An arginine sat at the heart of the site on the target, tautomerase, near the end of a helix that also carried acidic side chains and led into a loop. The binder was an antibody Fv.

Target sequence: MPYVNIKITKEGATAEQKAELISGVTQLLRDVLNKNPATTVVVIDEVETDNWGIGGETVTVLRQQAALKQQDQ

Starting design: VH: EVQLQQSGAELVRPGASVKLSCKASGYTFKRNRMHWVKQTPVHGLEWIGAIYPLLGSTVYNQKFKGKATLTADISSTTAYMELRSLTSEDSAVYFCISEISGTGIDYWGQGTTLTVSS VL: DIVMTQSPSSLAVSAGEKVTLSCKSSQSLTDDDDEYIQVAWYQQKPGLSPTLLIYWASTRASGVPDRFTGSGSGTDFTLTITSVQAEDLAVYYCKQDHSRWTFGGGTKLEIK

In silico complex, binder last:
Amino acid sequence: MPYVNIKITKEGATAEQKAELISGVTQLLRDVLNKNPATTVVVIDEVETDNWGIGGETVTVLRQQAALKQQDQ
Amino acid sequence: EVQLQQSGAELVRPGASVKLSCKASGYTFKRNRMHWVKQTPVHGLEWIGAIYPLLGSTVYNQKFKGKATLTADISSTTAYMELRSLTSEDSAVYFCISEISGTGIDYWGQGTTLTVSS
Amino acid sequence: DIVMTQSPSSLAVSAGEKVTLSCKSSQSLTDDDDEYIQVAWYQQKPGLSPTLLIYWASTRASGVPDRFTGSGSGTDFTLTITSVQAEDLAVYYCKQDHSRWTFGGGTKLEIK
């Protein structure tokens, strides 16, 4: 049975958008691999930007840096 | 209550095209596959293909590629099947079937009779 | 394509009798997880569209009487009607959804 984990930063995805993600990924596995939707598991993990790091820096800080850079422009 | 209301019977000439419709209600149309099936006395029930309305993605039985085109309109919760270059072999009853994802359950429309006659 | 072969093509029985309809697939429809075998049975009464009787090989659809029982695994599937009623006059189709849908040729059930 397929297991899909979608990790995204917590940025205001709605319940409807999450339902569409779950439905769409399930359908993709059915179309490509004939996987049974009844046994396809999809989990969405929303991760706070303070808990998500890139290059040693949190997404929270990287976004603050990007916002300040746009202000100087 | 899931309901599928198919368009009325069609009488058409060979070489023409026809577009059949299937109006759906009672479930989440955009997140569930809509299938189309052809029924004739000679071949029984034949699966034509399916459309997933949210993404507009389609899968077809190879026998019907080039013959059938499946589309869906989410705003009106209506699925369509266009059959082109009609011949007498296309005379059949055509069903739309809503598949409720993950449940194994489906619902059938009442059928549309297509007669191709010169 | 997975071929679904139904037998018999037709039969006639008296009301109250038990009937067993066979459906055989050209390849196994059972994965390592047998709980959701993608086989369904449909009843089509004269002049009407097919209606779902059984899904996942053995689960009755809502409103289907207890006399209808689906069973089987691998390549061999059966629909059993334990006490046939007059209203069971129909053609019965099996279908697989393990890959793209294919249907059996149907079994016509008549009541003597």

All structures and outcomes here were computed from predicted models of the interface, not measured. The prefixes H: and L: mark the binder's heavy and light chains, each numbered sequentially, and unprefixed residues belong to the target.

At the start, that arginine, Arg30, formed salt bridges with H:Glu99 and L:Asp97. CDR-H1 and CDR-H2 lay along the helix from Glu16 to Asp31, while the light chain covered the loop from Asn36 to Thr39.

## Round 1: CDR-L3

L:His98Gly gave a better predicted binder and became the baseline. The histidine had only grazed Asn34, whereas the glycine made a backbone hydrogen bond to Arg30. L:Asp97 traded its salt bridge with Arg30 for a backbone hydrogen bond, and L:Ser99 gained contacts with Arg30 and Asn34. Removing the side chain probably let the loop settle closer.

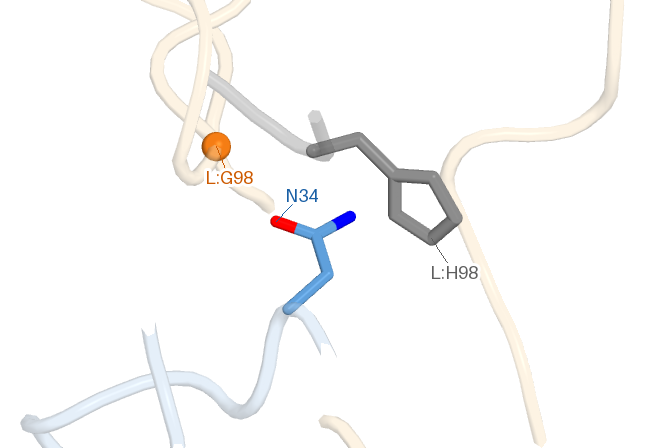
L:His98Gly is shown near Asn34, with the old side chain gray, the new one orange and target residues blue. These views use one predicted model apiece and draw its polar contacts as dashes; the text follows the consensus of the predictions, so the two can differ.

## Round 2: CDR-H1 and CDR-L3

H:Arg33Glu/L:Gly98Leu left predicted binding about the same, and neither mutation was kept. The glutamate replaced a like-charge encounter with Arg30 by a salt bridge and hydrogen-bonded to Gln27, but now faced the like charge of Asp31, the arginine's former partner. With leucine, CDR-L3 lost the contacts it had gained in round 1. Gains and losses may have cancelled.

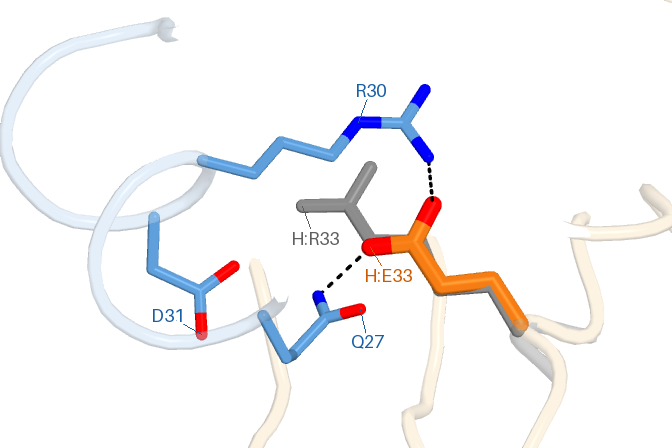
H:Arg33Glu is shown with Gln27, Arg30 and Asp31.

## Round 3: CDR-L1

L:Gln38Glu made a better predicted binder and was carried forward. Like the glutamine, the glutamate packed against Asn36, but it added a salt bridge to Arg30. H:Glu99 lost its own bridge to Arg30, and H:Arg33 lost its bridge to Asp31, so this position seemed an especially good place for the arginine's acidic partner.

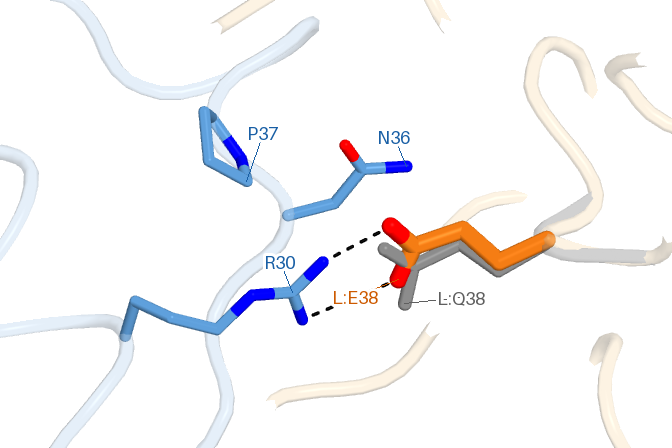
L:Gln38Glu is shown with Arg30, Asn36 and Pro37.

## Round 4: CDR-H1

With H:Lys30Glu, the design was a poorer predicted binder and was set aside. The lysine had formed salt bridges with Glu16 and Glu20. The glutamate lost both and put a negative charge beside Glu16, a likely source of repulsion.

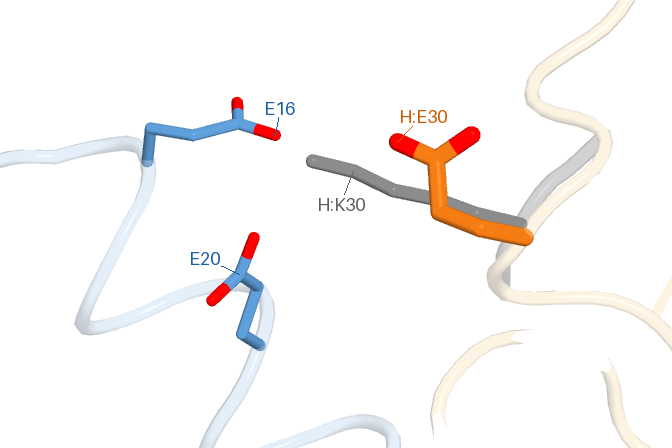
H:Lys30Glu is shown with Glu16 and Glu20.

## Round 5: CDR-H2 and CDR-L1

H:Tyr52Phe/L:Tyr36Phe made no real difference to predicted binding, so the baseline stood. H:Phe52 gave up the tyrosine's hydrogen bonds to Ser23 and Gly24 but packed against both and against Gln27. L:Phe36 kept its predecessor's contacts with the target loop. The rings apparently mattered more than their hydroxyls.

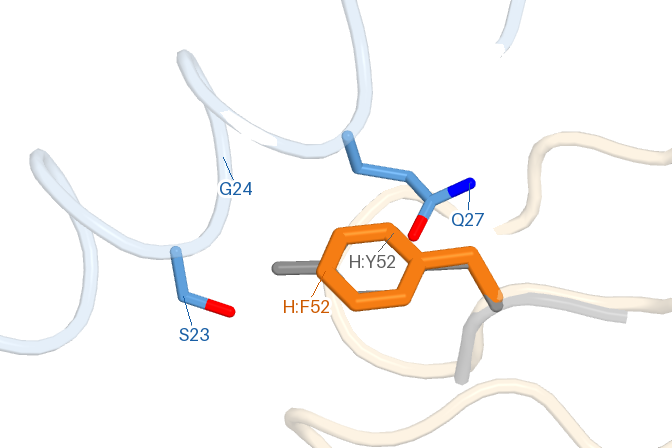
H:Tyr52Phe is shown with Ser23, Gly24 and Gln27.

## Round 6: CDR-H3 and CDR-L3

H:Ser101Leu/L:Ser99Asn produced a better predicted binder, and both mutations entered the baseline. H:Ser101 had scarcely reached Pro37, while the leucine packed against Ser23, Thr26 and Pro37, spanning helix and loop. L:Asn99 still lay against Arg30 and kept the backbone hydrogen bond to Asn34, though it lost the serine's additional bond there. H:Arg33 regained its bridge to Asp31. The new nonpolar packing was a plausible cause, but the pair left the credit unresolved.

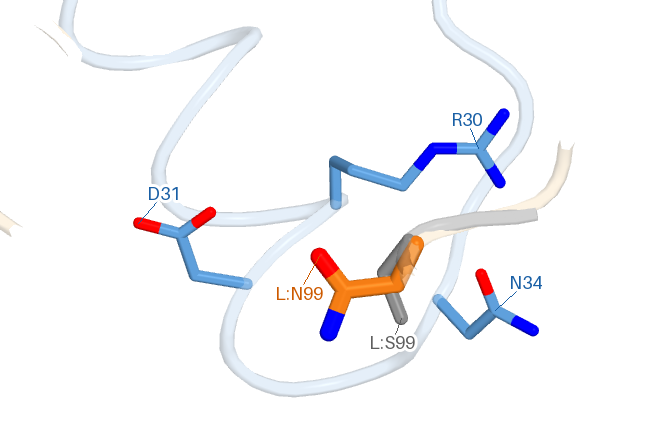
L:Ser99Asn is shown with Arg30, Asp31 and Asn34.

## Round 7: CDR-L1 and CDR-L3

L:Tyr36Phe/L:Gly98Lys was a poorer predicted binder and was dropped. The phenylalanine preserved the tyrosine's contacts. The lysine only brushed Asn34, and neighbouring L:Asn99 lost its hold on Arg30 and Asn34. As with histidine and leucine, a side chain at L:98 seemed to keep the loop away from the target.

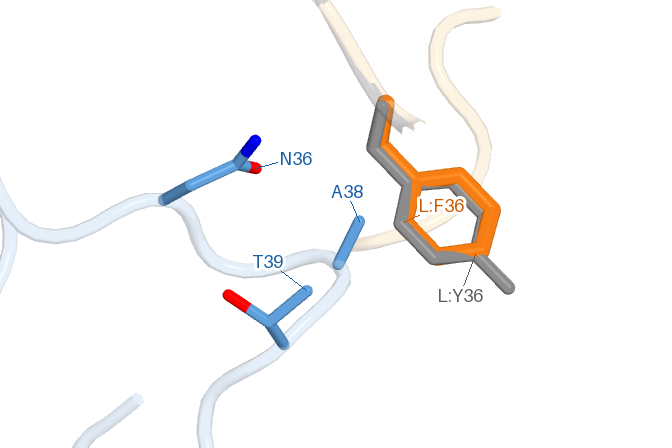
L:Tyr36Phe is shown with Asn36, Ala38 and Thr39.

## Round 8: CDR-H1

A poorer predicted binder came from H:Arg31Tyr, which was not kept. The tyrosine packed against Ala19, Glu20 and Ser23 as the arginine had, and added a backbone hydrogen bond to Ser23, but the salt bridge to Glu16 was gone. H:Arg33 also lost its bridge to Asp31. Packing apparently could not replace charge at this acidic end of the helix.

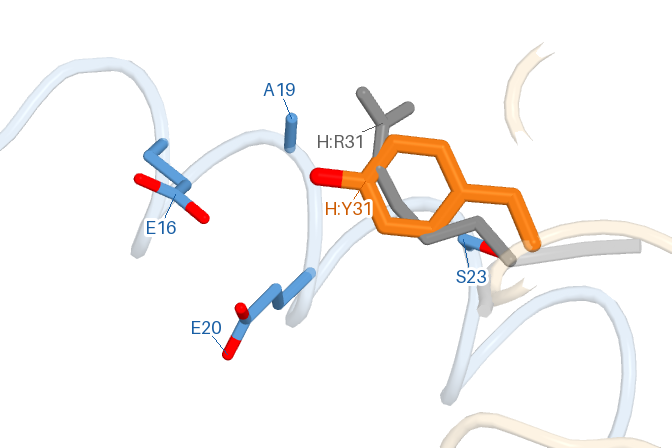
H:Arg31Tyr is shown with Glu16, Ala19, Glu20 and Ser23.

## Round 9: CDR-H1 and CDR-H3

H:Arg33Lys/H:Leu101Phe yielded a far poorer predicted binder and was discarded. The lysine retained the packing on Gln27 and the bridge to Asp31, and the phenylalanine added Gln27 to the leucine's partners. These contacts did not explain the drop. The ring may have been too bulky, but neither mutation was tested alone.

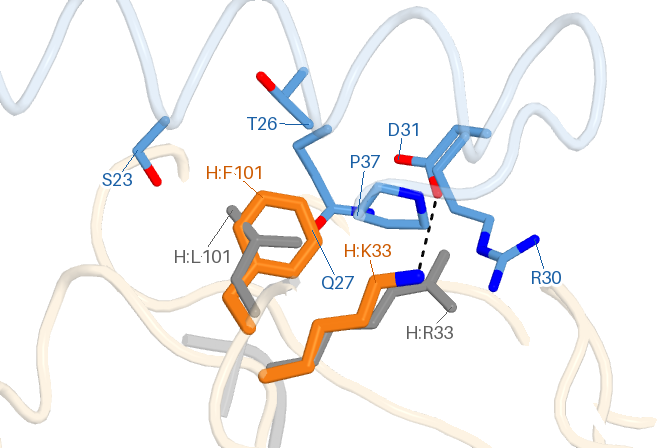
H:Leu101Phe and H:Arg33Lys are shown with Ser23, Thr26, Gln27, Arg30, Asp31 and Pro37.

## Round 10: CDR-L1 and CDR-L3

After L:Asp33His/L:Asn99Ser, the design was a poorer predicted binder, and the baseline held. L:His33 stayed peripheral, grazing Met1 as well as Thr39, which the aspartate had also skimmed. L:Ser99 matched the asparagine's contacts with Arg30 and Asn34. Nothing in the contacts accounted for the loss.

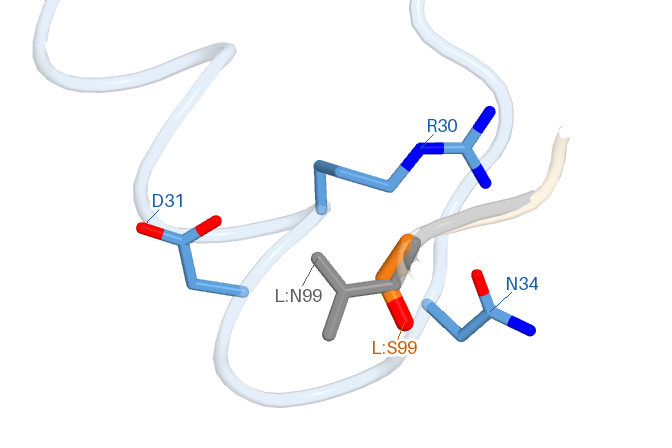
L:Asn99Ser is shown with Arg30, Asp31 and Asn34.

## Round 11: CDR-L1

L:Tyr36Phe alone was neither a better nor a poorer predicted binder, and the tyrosine stayed. Both residues packed against Ala38 and Thr39, and the hydrogen bond to Asn36 came from the backbone, needing no hydroxyl. This pointed to L:Gly98Lys as the cause of the loss in round 7.

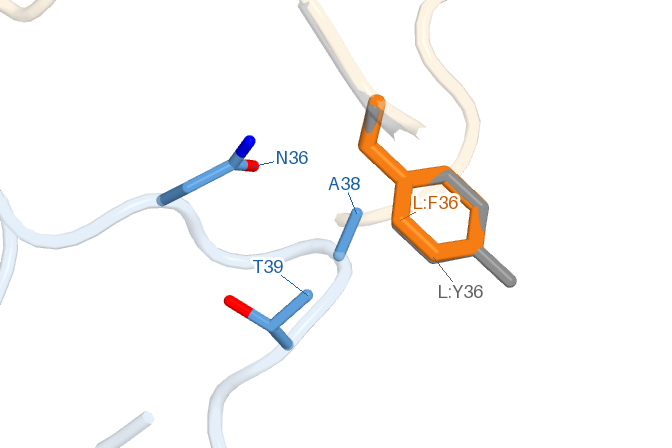
L:Tyr36Phe is shown beside Asn36, Ala38 and Thr39.

## Round 12: CDR-H3

H:Leu101Pro/H:Gly102Asn gave a poorer predicted binder and was left behind. The proline lost the leucine's packing and only skimmed Pro37, while the asparagine, like the glycine, hardly reached Pro37 and Ala38. L:Trp56 also came away from Ala38. Either mutation could have reshaped CDR-H3, since proline restricts the backbone and glycine frees it.

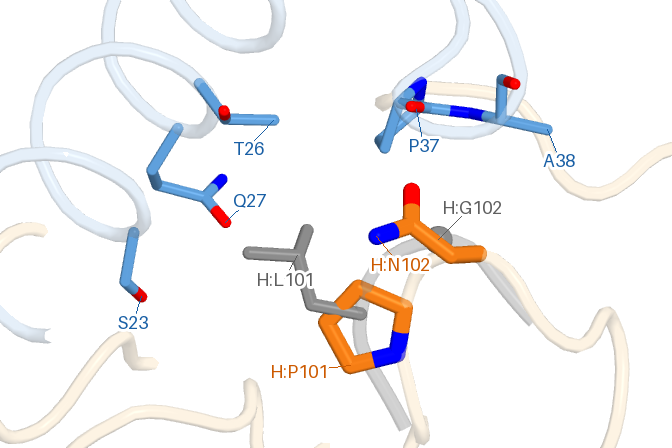
H:Leu101Pro/H:Gly102Asn is shown with Ser23, Thr26, Gln27, Pro37 and Ala38.

## Round 13: CDR-H2

H:Tyr52Phe/H:Ser57Arg was a better predicted binder and became the baseline. Where the serine had hardly reached Asp31, the arginine formed a salt bridge with it and packed against Leu28. H:Phe52 again exchanged hydrogen bonds for packing, and H:Leu55 gained contact with Gly24. Given the neutral round 5, the arginine was the likelier contributor, although it was never tested alone.

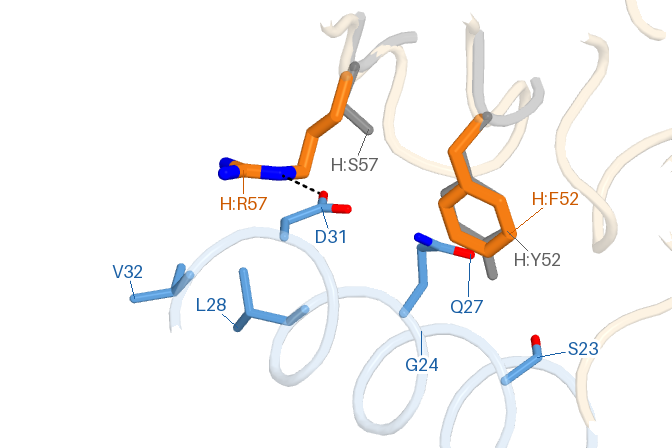
H:Tyr52Phe/H:Ser57Arg is shown with Ser23, Gly24, Gln27, Leu28, Asp31 and Val32.

## Round 14: CDR-L1

On this baseline, L:Tyr36Phe left predicted binding essentially unchanged and was not adopted. The contacts with Asn36, Ala38 and Thr39 all persisted, so the hydroxyl again looked dispensable.

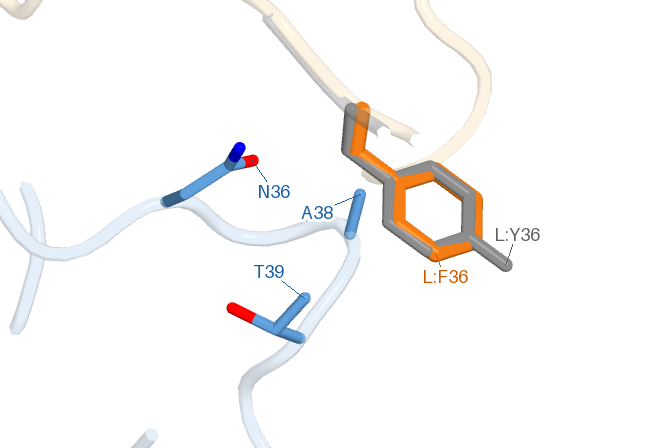
L:Tyr36Phe is shown next to Asn36, Ala38 and Thr39.

## Round 15: CDR-L1

L:Glu38Tyr made a far poorer predicted binder and was rejected. The tyrosine hydrogen-bonded to Asn36 but gave up the salt bridge to Arg30, and L:Tyr36 and L:Asp97 lost their backbone hydrogen bonds to the target. H:Glu99 resumed its bridge to Arg30, evidently without making up the loss. Together with round 3, this argued for a compact acid at L:38.

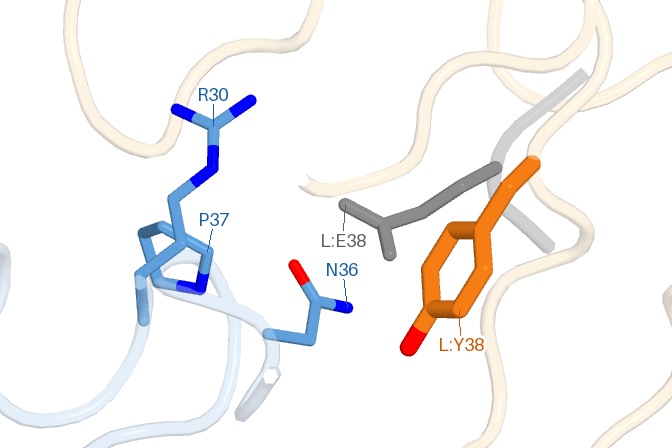
L:Glu38Tyr is shown with Arg30, Asn36 and Pro37.

## Round 16: CDR-H3

H:Leu101Asn resulted in a poorer predicted binder, so the leucine remained. Asparagine, similar in size but polar, only grazed Thr26 and Pro37 where leucine had packed against them and Ser23. H:Arg33 also lost its bridge to Asp31. This single mutation supported a role for nonpolar packing here.

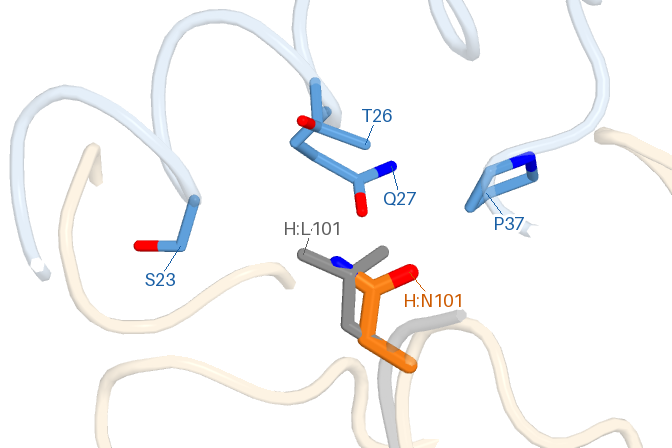
H:Leu101Asn is shown with Ser23, Thr26, Gln27 and Pro37.

## The final design

The best design came from round 13 and carried H:Tyr52Phe/H:Ser57Arg/H:Ser101Leu and L:Gln38Glu/L:His98Gly/L:Ser99Asn. It was a far better predicted binder than the start, with a confidently modelled interface.

Final design: VH: EVQLQQSGAELVRPGASVKLSCKASGYTFKRNRMHWVKQTPVHGLEWIGAIFPLLGRTVYNQKFKGKATLTADISSTTAYMELRSLTSEDSAVYFCISEILGTGIDYWGQGTTLTVSS VL: DIVMTQSPSSLAVSAGEKVTLSCKSSQSLTDDDDEYIEVAWYQQKPGLSPTLLIYWASTRASGVPDRFTGSGSGTDFTLTITSVQAEDLAVYYCKQDGNRWTFGGGTKLEIK

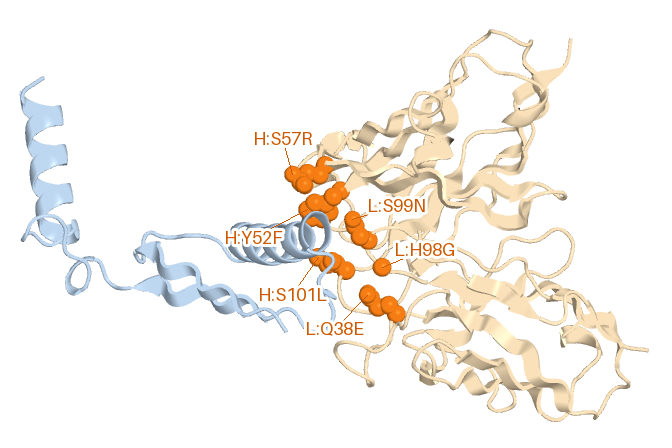
The whole final complex is shown with the target pale blue, the binder pale orange and side chains that differ from the start as orange spheres.

## What the target wanted

The predictions favored matching the charges along the helix: glutamate at L:38 for Arg30, and basic residues at H:30 and H:31 for Glu16 and Glu20. Asp31 paired with arginines at H:33 and H:57, though neither was tested alone.

They also favored leucine at H:101 against Ser23, Thr26 and Pro37, and glycine at L:98, which appeared to let CDR-L3 reach Arg30 and Asn34. Tyrosine and phenylalanine both served at H:52 and L:36.

The changes to avoid were removing positive charge opposite Glu16, putting tyrosine at L:38, and placing a large side chain, especially lysine, at L:98. At H:101, asparagine was disfavored, as were proline and phenylalanine in the pairs where they appeared.